Substitutions in a minibinder against a thioredoxin domain-containing protein

The target was a thioredoxin domain-containing protein from Pseudomonadota.

Target sequence: MAALLAGGLPLAGQAQFRLQRWPAGTPAPALPPTDIQGGEHHLAALRGRVVLVNFWATWCGPCKEEMPTLQTLAELEGERIAVLAVNSRERPATVRRYLAATQLKLPVLLDPRGEATRAWQIEAFPTTILIDTSGQPRQVVTGAVDWTGQDAARWIDALGGRRA

Starting binder sequence: MKEEIKETLEKTVEEAKKEGLDEEYEFIKELLDFFVRSVRTEEDADIFLEYLLDQIEDFFGSGSSIFIELYNKFR

Structure prediction before any mutation:
Amino acid sequence: MAALLAGGLPLAGQAQFRLQRWPAGTPAPALPPTDIQGGEHHLAALRGRVVLVNFWATWCGPCKEEMPTLQTLAELEGERIAVLAVNSRERPATVRRYLAATQLKLPVLLDPRGEATRAWQIEAFPTTILIDTSGQPRQVVTGAVDWTGQDAARWIDALGGRRA
Amino acid sequence: MKEEIKETLEKTVEEAKKEGLDEEYEFIKELLDFFVRSVRTEEDADIFLEYLLDQIEDFFGSGSSIFIELYNKFR
Repeated sequence: MAALLAGGLPLAGQAQFRLQRWPAGTPAPALPPTDIQGGEHHLAALRGRVVLVNFWATWCGPCKEEMPTLQTLAELEGERIAVLAVNSRERPATVRRYLAATQLKLPVLLDPRGEATRAWQIEAFPTTILIDTSGQPRQVVTGAVDWTGQDAARWIDALGGRRA
Repeated sequence: MKEEIKETLEKTVEEAKKEGLDEEYEFIKELLDFFVRSVRTEEDADIFLEYLLDQIEDFFGSGSSIFIELYNKFR
């Protein structure tokens, strides 16, 4: 006789991400002002939108696994959110080669000297900073996430997105 | 390859710390930490190796003993 547990069992598994609060009262550090295509992305101009600043590198496997879900999220959410992909400490030629080999269409900001990576206190890749509609960083997500999933939707909605 | 890269970075961090080379220590320690926390597969380790050699060359110079030693070890 198989014992069947009623309802959904919690799935055993390793946490794939860690959620932490951004230090209260600490303003957003500067971002590289231009993406790899020459577009400008200033946080002040993105007020009214939830902003995801994703720090990644081409050598980071989990970054590459989550990136399609970030792109899908940006496409589905339109003007509600902005997603900026900050490449950390790689030469522009390396990043251009990677982008030519993929279909990534997110804005890619270049941080070749690691200045933004240090200022935003990034310790591992991927790390995504969630910024509310007033431009204040609120959450730090370390590790790969399905950005089209329920956890991401809850985090974004909590930051002042149009969906409840 | 992955374990070999890790061990090499650990040795270099230890040497920089022992010699009191604060700037070198911080630089190599950051590379080691990103490697350990973010590189999961041998394929990604191979890609990281190219990145590592570029970073060492930029920081220390192409004529430095650390760059030459690492290049010869992994290439």

Every structure and every effect on binding described here was computed, not measured.

1. The substitution p.Asp44Thr, in the binder's third helix, lowered predicted affinity. Neither version could be placed reliably on the target, so no contact explained the drop. The starting design remained the baseline.

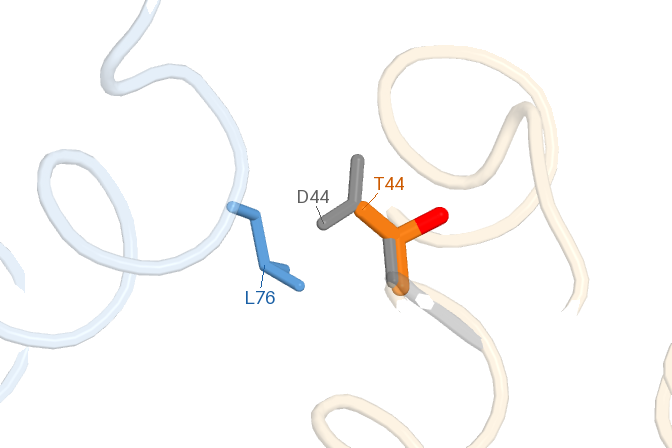
Close-up of p.Asp44Thr near target Leu76, with the old binder laid onto the new pose, the old side chain in gray, the new in orange and the target in blue. Dashes in these pictures mark polar contacts in a single prediction; a bond that most other predictions lack is treated as absent in the text.

2. With p.Asp54Gln, further along that helix, predicted affinity was essentially unchanged. The binding mode stayed uncertain with or without the negative charge, and Asp54 was retained.

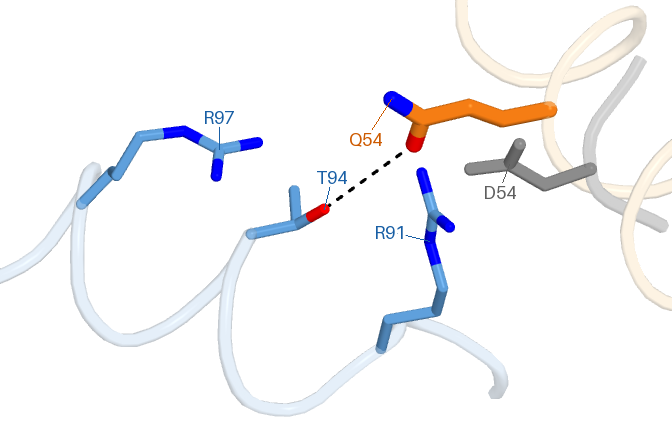
The p.Asp54Gln site with target Arg91, Thr94 and Arg97.

3. In the binder loop preceding the third helix, p.Arg40Tyr gave higher predicted affinity. The binder now had a defined pose, with Tyr40 resting against target Pro62. Aromatic rings pair well with proline, which may have provided a foothold that the flexible arginine did not. This became the baseline.

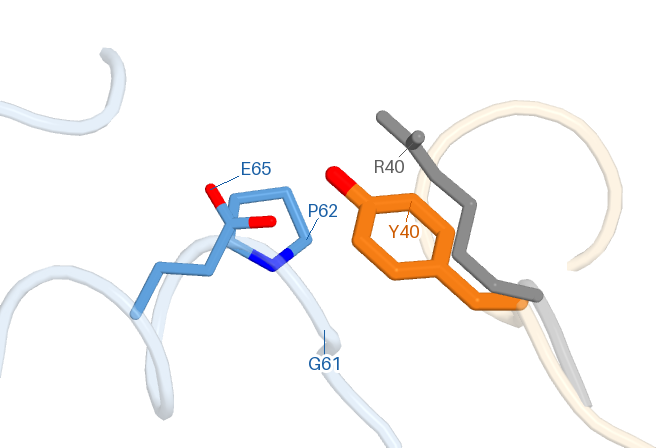
Target Gly61, Pro62 and Glu65 around p.Arg40Tyr, with the old binder laid onto the new pose.

4. After p.Phe48Leu, in the third helix, predicted affinity was much lower. Binder Phe48 had lain against target Trp59, whereas the leucine variant had no reliable placement. The particular shape of the phenyl ring probably mattered, and it was kept.

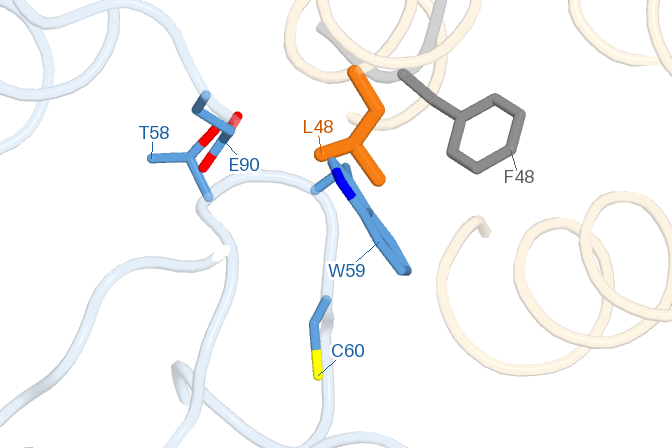
The p.Phe48Leu variant overlaid on the earlier pose, with target Thr58, Trp59, Cys60 and Glu90.

5. The second-helix substitution p.Arg37Lys left predicted affinity about level. Arg37 had no persistent partner, while Lys37 touched target Glu123 and Ala124 and formed a salt bridge with the glutamate. Binder Phe34 meanwhile lost its contact with Ala124, perhaps cancelling the gain. The lysine was not adopted.

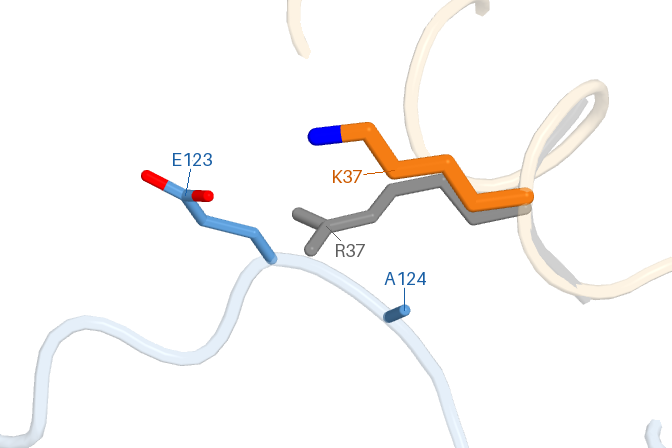
Target Glu123 and Ala124 beside p.Arg37Lys, with the old binder laid onto the new pose.

6. At the next position in that helix, p.Ser38His lowered predicted affinity sharply. Serine had touched target Trp59, and with histidine the pose became uncertain. The polar imidazole may have found no suitable partners there. The baseline stood.

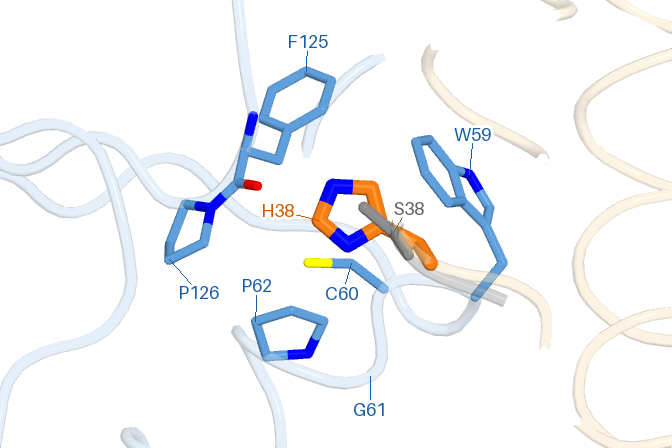
The p.Ser38His variant overlaid on the earlier pose, with target Trp59 to Pro62, Phe125 and Pro126.

7. At the same position, p.Ser38Tyr raised predicted affinity. Where serine had reached only target Trp59, tyrosine also met Cys60, Pro62, Ala124 and Phe125. Its hydroxyl hydrogen-bonded to the backbone of target Phe125, and its own backbone to that of target Gly61. Binder Glu50 gained a contact with target Thr94. Together these apparently outweighed the loss of binder Phe34's contacts with target Glu123 and Ala124, and of binder Gln55's hydrogen bond to target Arg89. Tyr38 joined Tyr40 in the baseline.

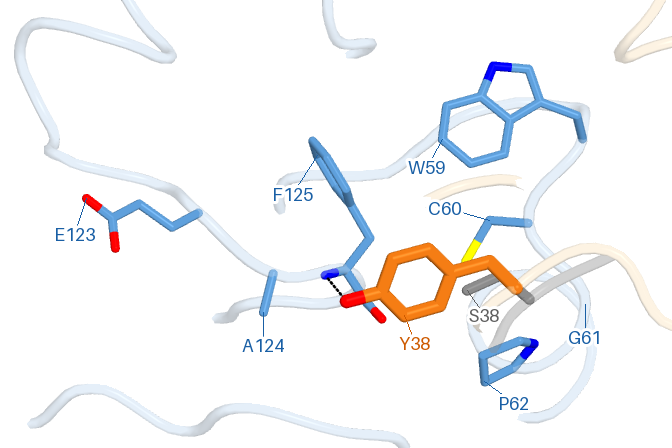
The p.Ser38Tyr site with target Trp59 to Pro62 and Glu123 to Phe125.

8. With p.Asp44Gln, predicted affinity fell far below the baseline. Binder Asp44 had formed a salt bridge with target Lys64, and the glutamine variant had no dependable pose. A longer, neutral amide cannot make that ion pair, a likely reason for the loss. Aspartate stayed.

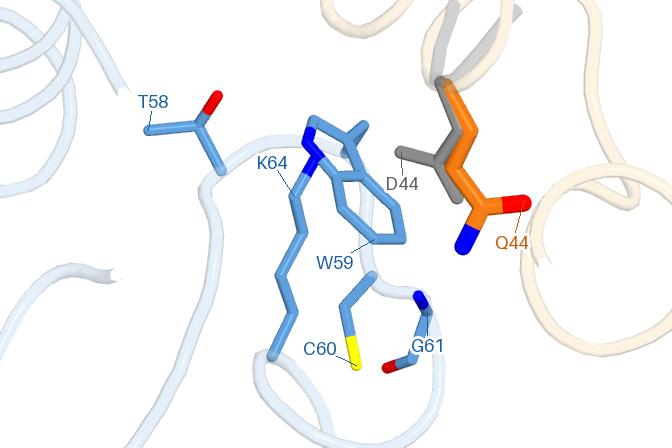
The p.Asp44Gln variant overlaid on the earlier pose, with target Thr58 to Gly61 and Lys64.

9. Introducing p.Phe48Tyr made predicted affinity much lower, and it was not kept. Both rings lay against target Trp59, so the contacts did not explain the difference. One possibility was that the added hydroxyl was poorly accommodated.

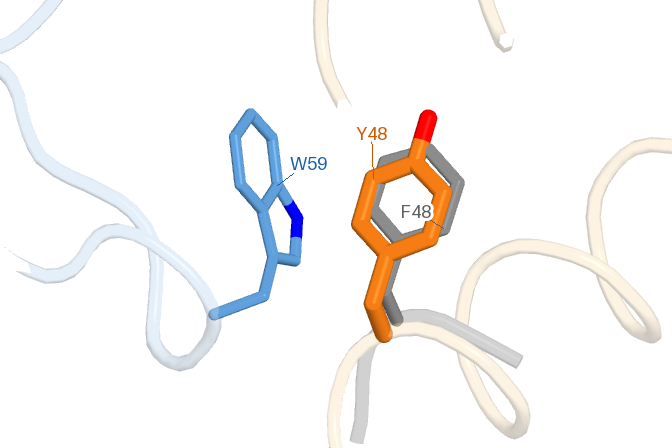
The p.Phe48Tyr site beside target Trp59.

10. In the second helix, p.Phe34Val brought a large drop in predicted affinity. Binder Phe34 had spanned target Trp59 and Phe125, and without it the binding mode was unresolved. Valine was probably too short to bridge those rings, and it is also a poorer helix former. Phe34 remained.

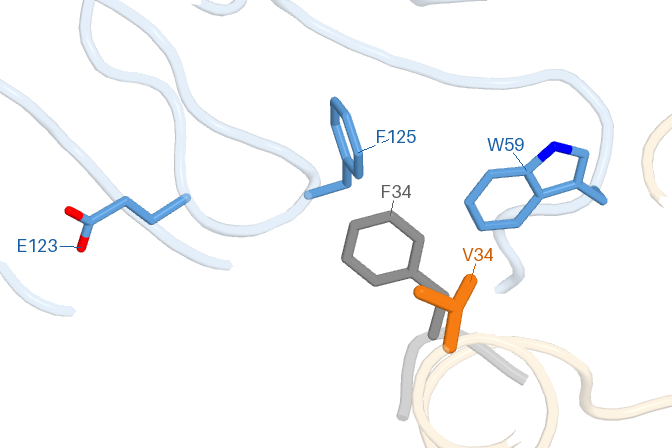
Target Trp59, Glu123 and Phe125 around p.Phe34Val.

11. For p.Tyr38Trp, predicted affinity was far lower. The tyrosine's packing and hydrogen bonds gave way to an uncertain pose. Indole is bulkier and lacks the hydroxyl that reached the backbone of target Phe125, and either difference could have been responsible. The baseline was unchanged.

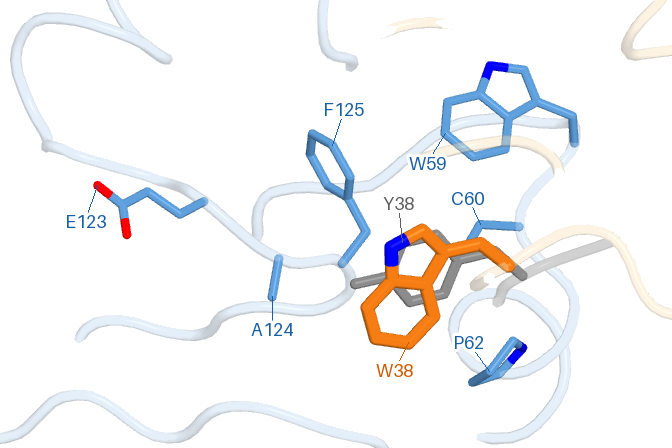
The p.Tyr38Trp site with target Trp59, Cys60, Pro62 and Glu123 to Phe125.

12. The substitution p.Phe48Trp lowered predicted affinity steeply and was discarded. Phenylalanine had packed against target Trp59, but this variant could not be placed with confidence. Taken with steps 4 and 9, this suggested a site fitted to a plain phenyl ring, where being aromatic or hydrophobic was not enough.

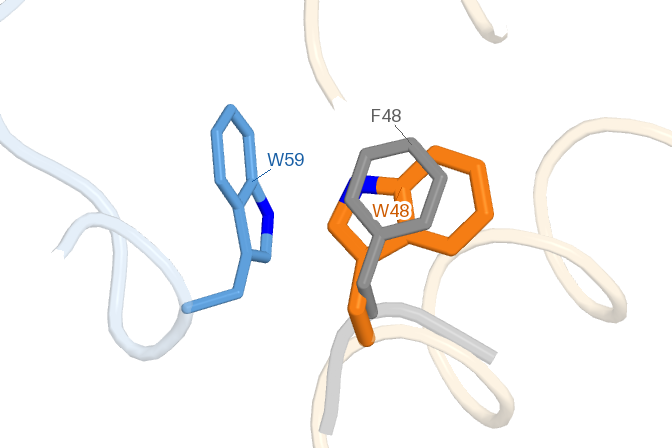
Target Trp59 beside p.Phe48Trp.

13. In the third helix, p.Ile47Phe made predicted affinity much higher. Isoleucine had touched target Thr58 and Trp59. Phenylalanine kept both and extended to Thr94, Arg97 and Tyr98 on a target helix, plausibly filling the space between loop and helix. Binder Asp44 also came against target Trp59. The gain came despite the loss of binder Gln55's hydrogen bond to the backbone of target Arg89 and binder Asp58's salt bridge to target Arg91. Phe47 entered the baseline.

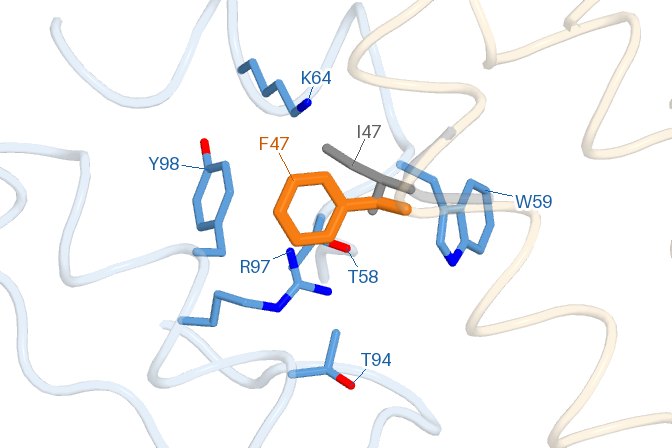
The p.Ile47Phe site with target Thr58, Trp59, Lys64, Thr94, Arg97 and Tyr98.

14. After p.Phe47Ala, predicted affinity was far lower. No reliable pose remained, presumably because a methyl group could not reach from target Trp59 across to Tyr98 as the ring had. Phe47 was retained.

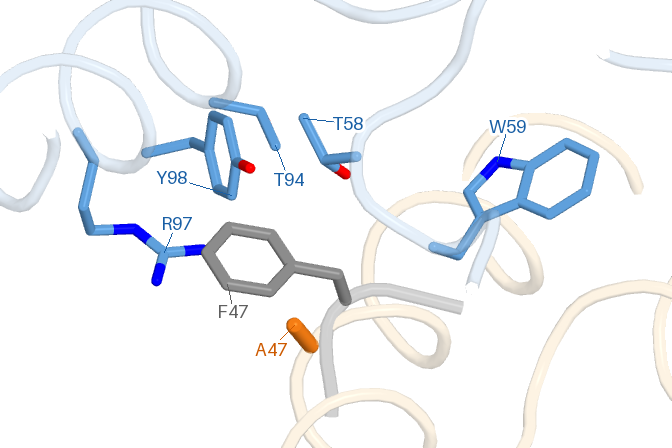
The p.Phe47Ala variant overlaid on the earlier pose, with target Thr58, Trp59, Thr94, Arg97 and Tyr98.

15. The loop substitution p.Val39Pro gave much lower predicted affinity and was not carried forward. Valine had only grazed target Trp59, so lost contact hardly explained why the pose became uncertain. Proline restricts the backbone and removes an amide hydrogen, and it may have displaced the flanking binder residues Tyr38 and Tyr40.

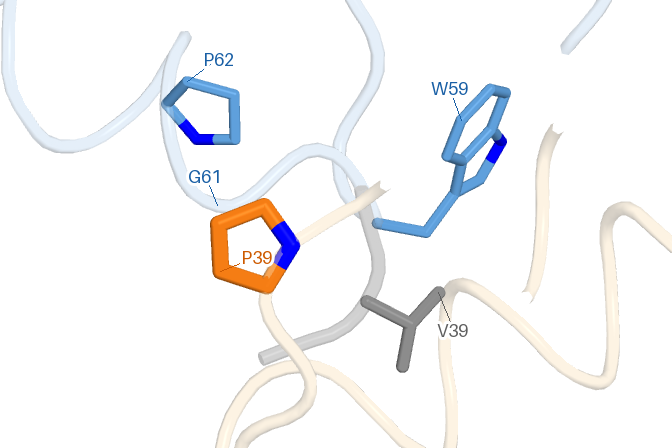
The p.Val39Pro variant overlaid on the earlier pose, with target Trp59, Gly61 and Pro62.

16. With p.Tyr38Phe, predicted affinity was lower. The ring still met target Trp59, Cys60, Ala124 and Phe125, and the backbone bond to Gly61 survived. However, the hydrogen bond to target Phe125 and the contact with Pro62 disappeared, and a restored salt bridge from binder Asp58 to target Arg91 did not compensate. The hydroxyl thus appeared to contribute in its own right, and Tyr38 stayed.

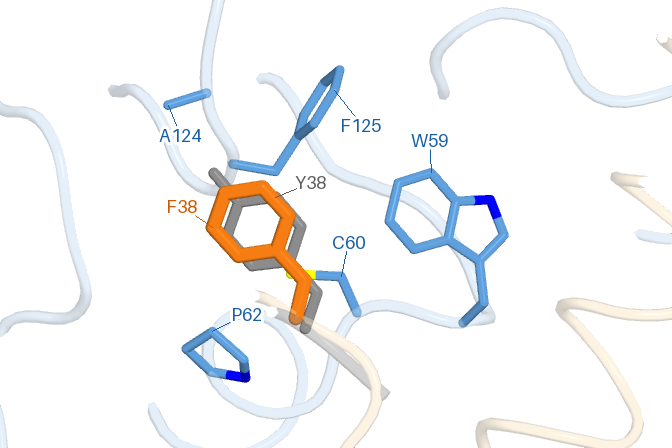
Target Trp59, Cys60, Pro62, Ala124 and Phe125 around p.Tyr38Phe.

17. The third-helix substitution p.Glu50Ser made no clear difference to predicted affinity. Glutamate had hydrogen-bonded to target Thr94 and formed a salt bridge with Arg97, whereas serine only hydrogen-bonded to Arg97. Salt bridges gained from binder Asp46 to target Arg97 and from binder Asp58 to target Arg91 may have covered the loss. The baseline kept Glu50.

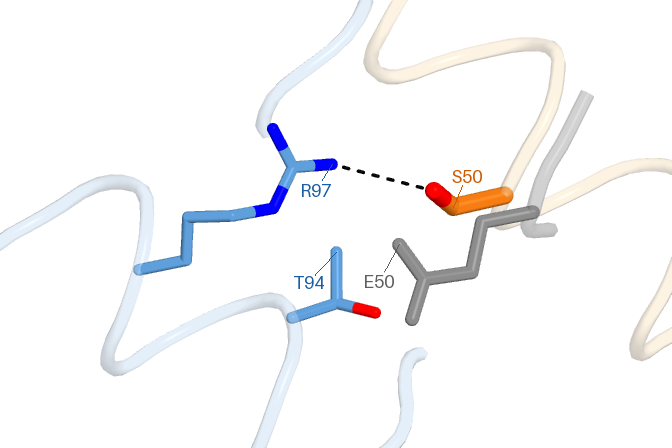
The p.Glu50Ser site with target Thr94 and Arg97.

The best design was that of step 13, p.Ser38Tyr + p.Arg40Tyr + p.Ile47Phe. It had a confidently modelled interface and much higher predicted affinity than the start.

Final binder sequence: MKEEIKETLEKTVEEAKKEGLDEEYEFIKELLDFFVRYVYTEEDADFFLEYLLDQIEDFFGSGSSIFIELYNKFR

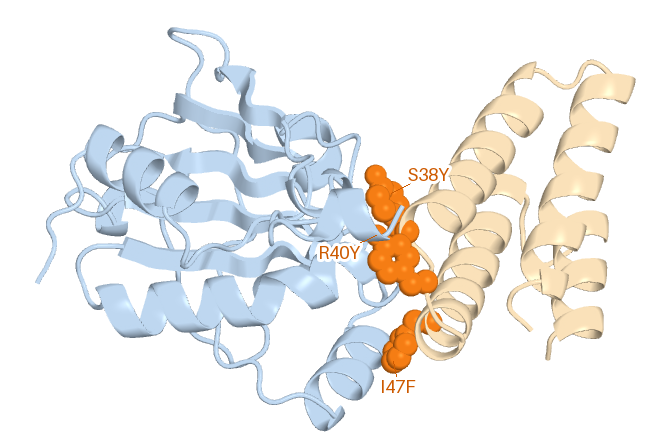
The final complex, with the target in pale blue, the binder in pale orange and the side chains that differ from the start as orange spheres.

Overall, the predictions favored an aromatic cluster around target Trp59, built from binder Phe34, Tyr38, Phe47, Phe48 and Tyr51, the last of which was never varied. The choice of ring mattered. Position 38 did best with tyrosine, whose hydroxyl reached the target backbone, position 47 with a phenylalanine that extended to the target helix, and position 48 with phenylalanine over every alternative tried. Binder Tyr40 added a ring against target Pro62.

Around that cluster, the models paired binder acids with target bases: Asp44 with Lys64, Glu50 with Arg97, and Asp54 and Glu57 with Arg91. Asp44 was preferred to both neutral replacements, while Glu50 could give way to serine. The predictions argued against smaller side chains at binder positions 34, 47 and 48, a hydroxyl or larger ring at 48, histidine or tryptophan at 38, and proline at 39.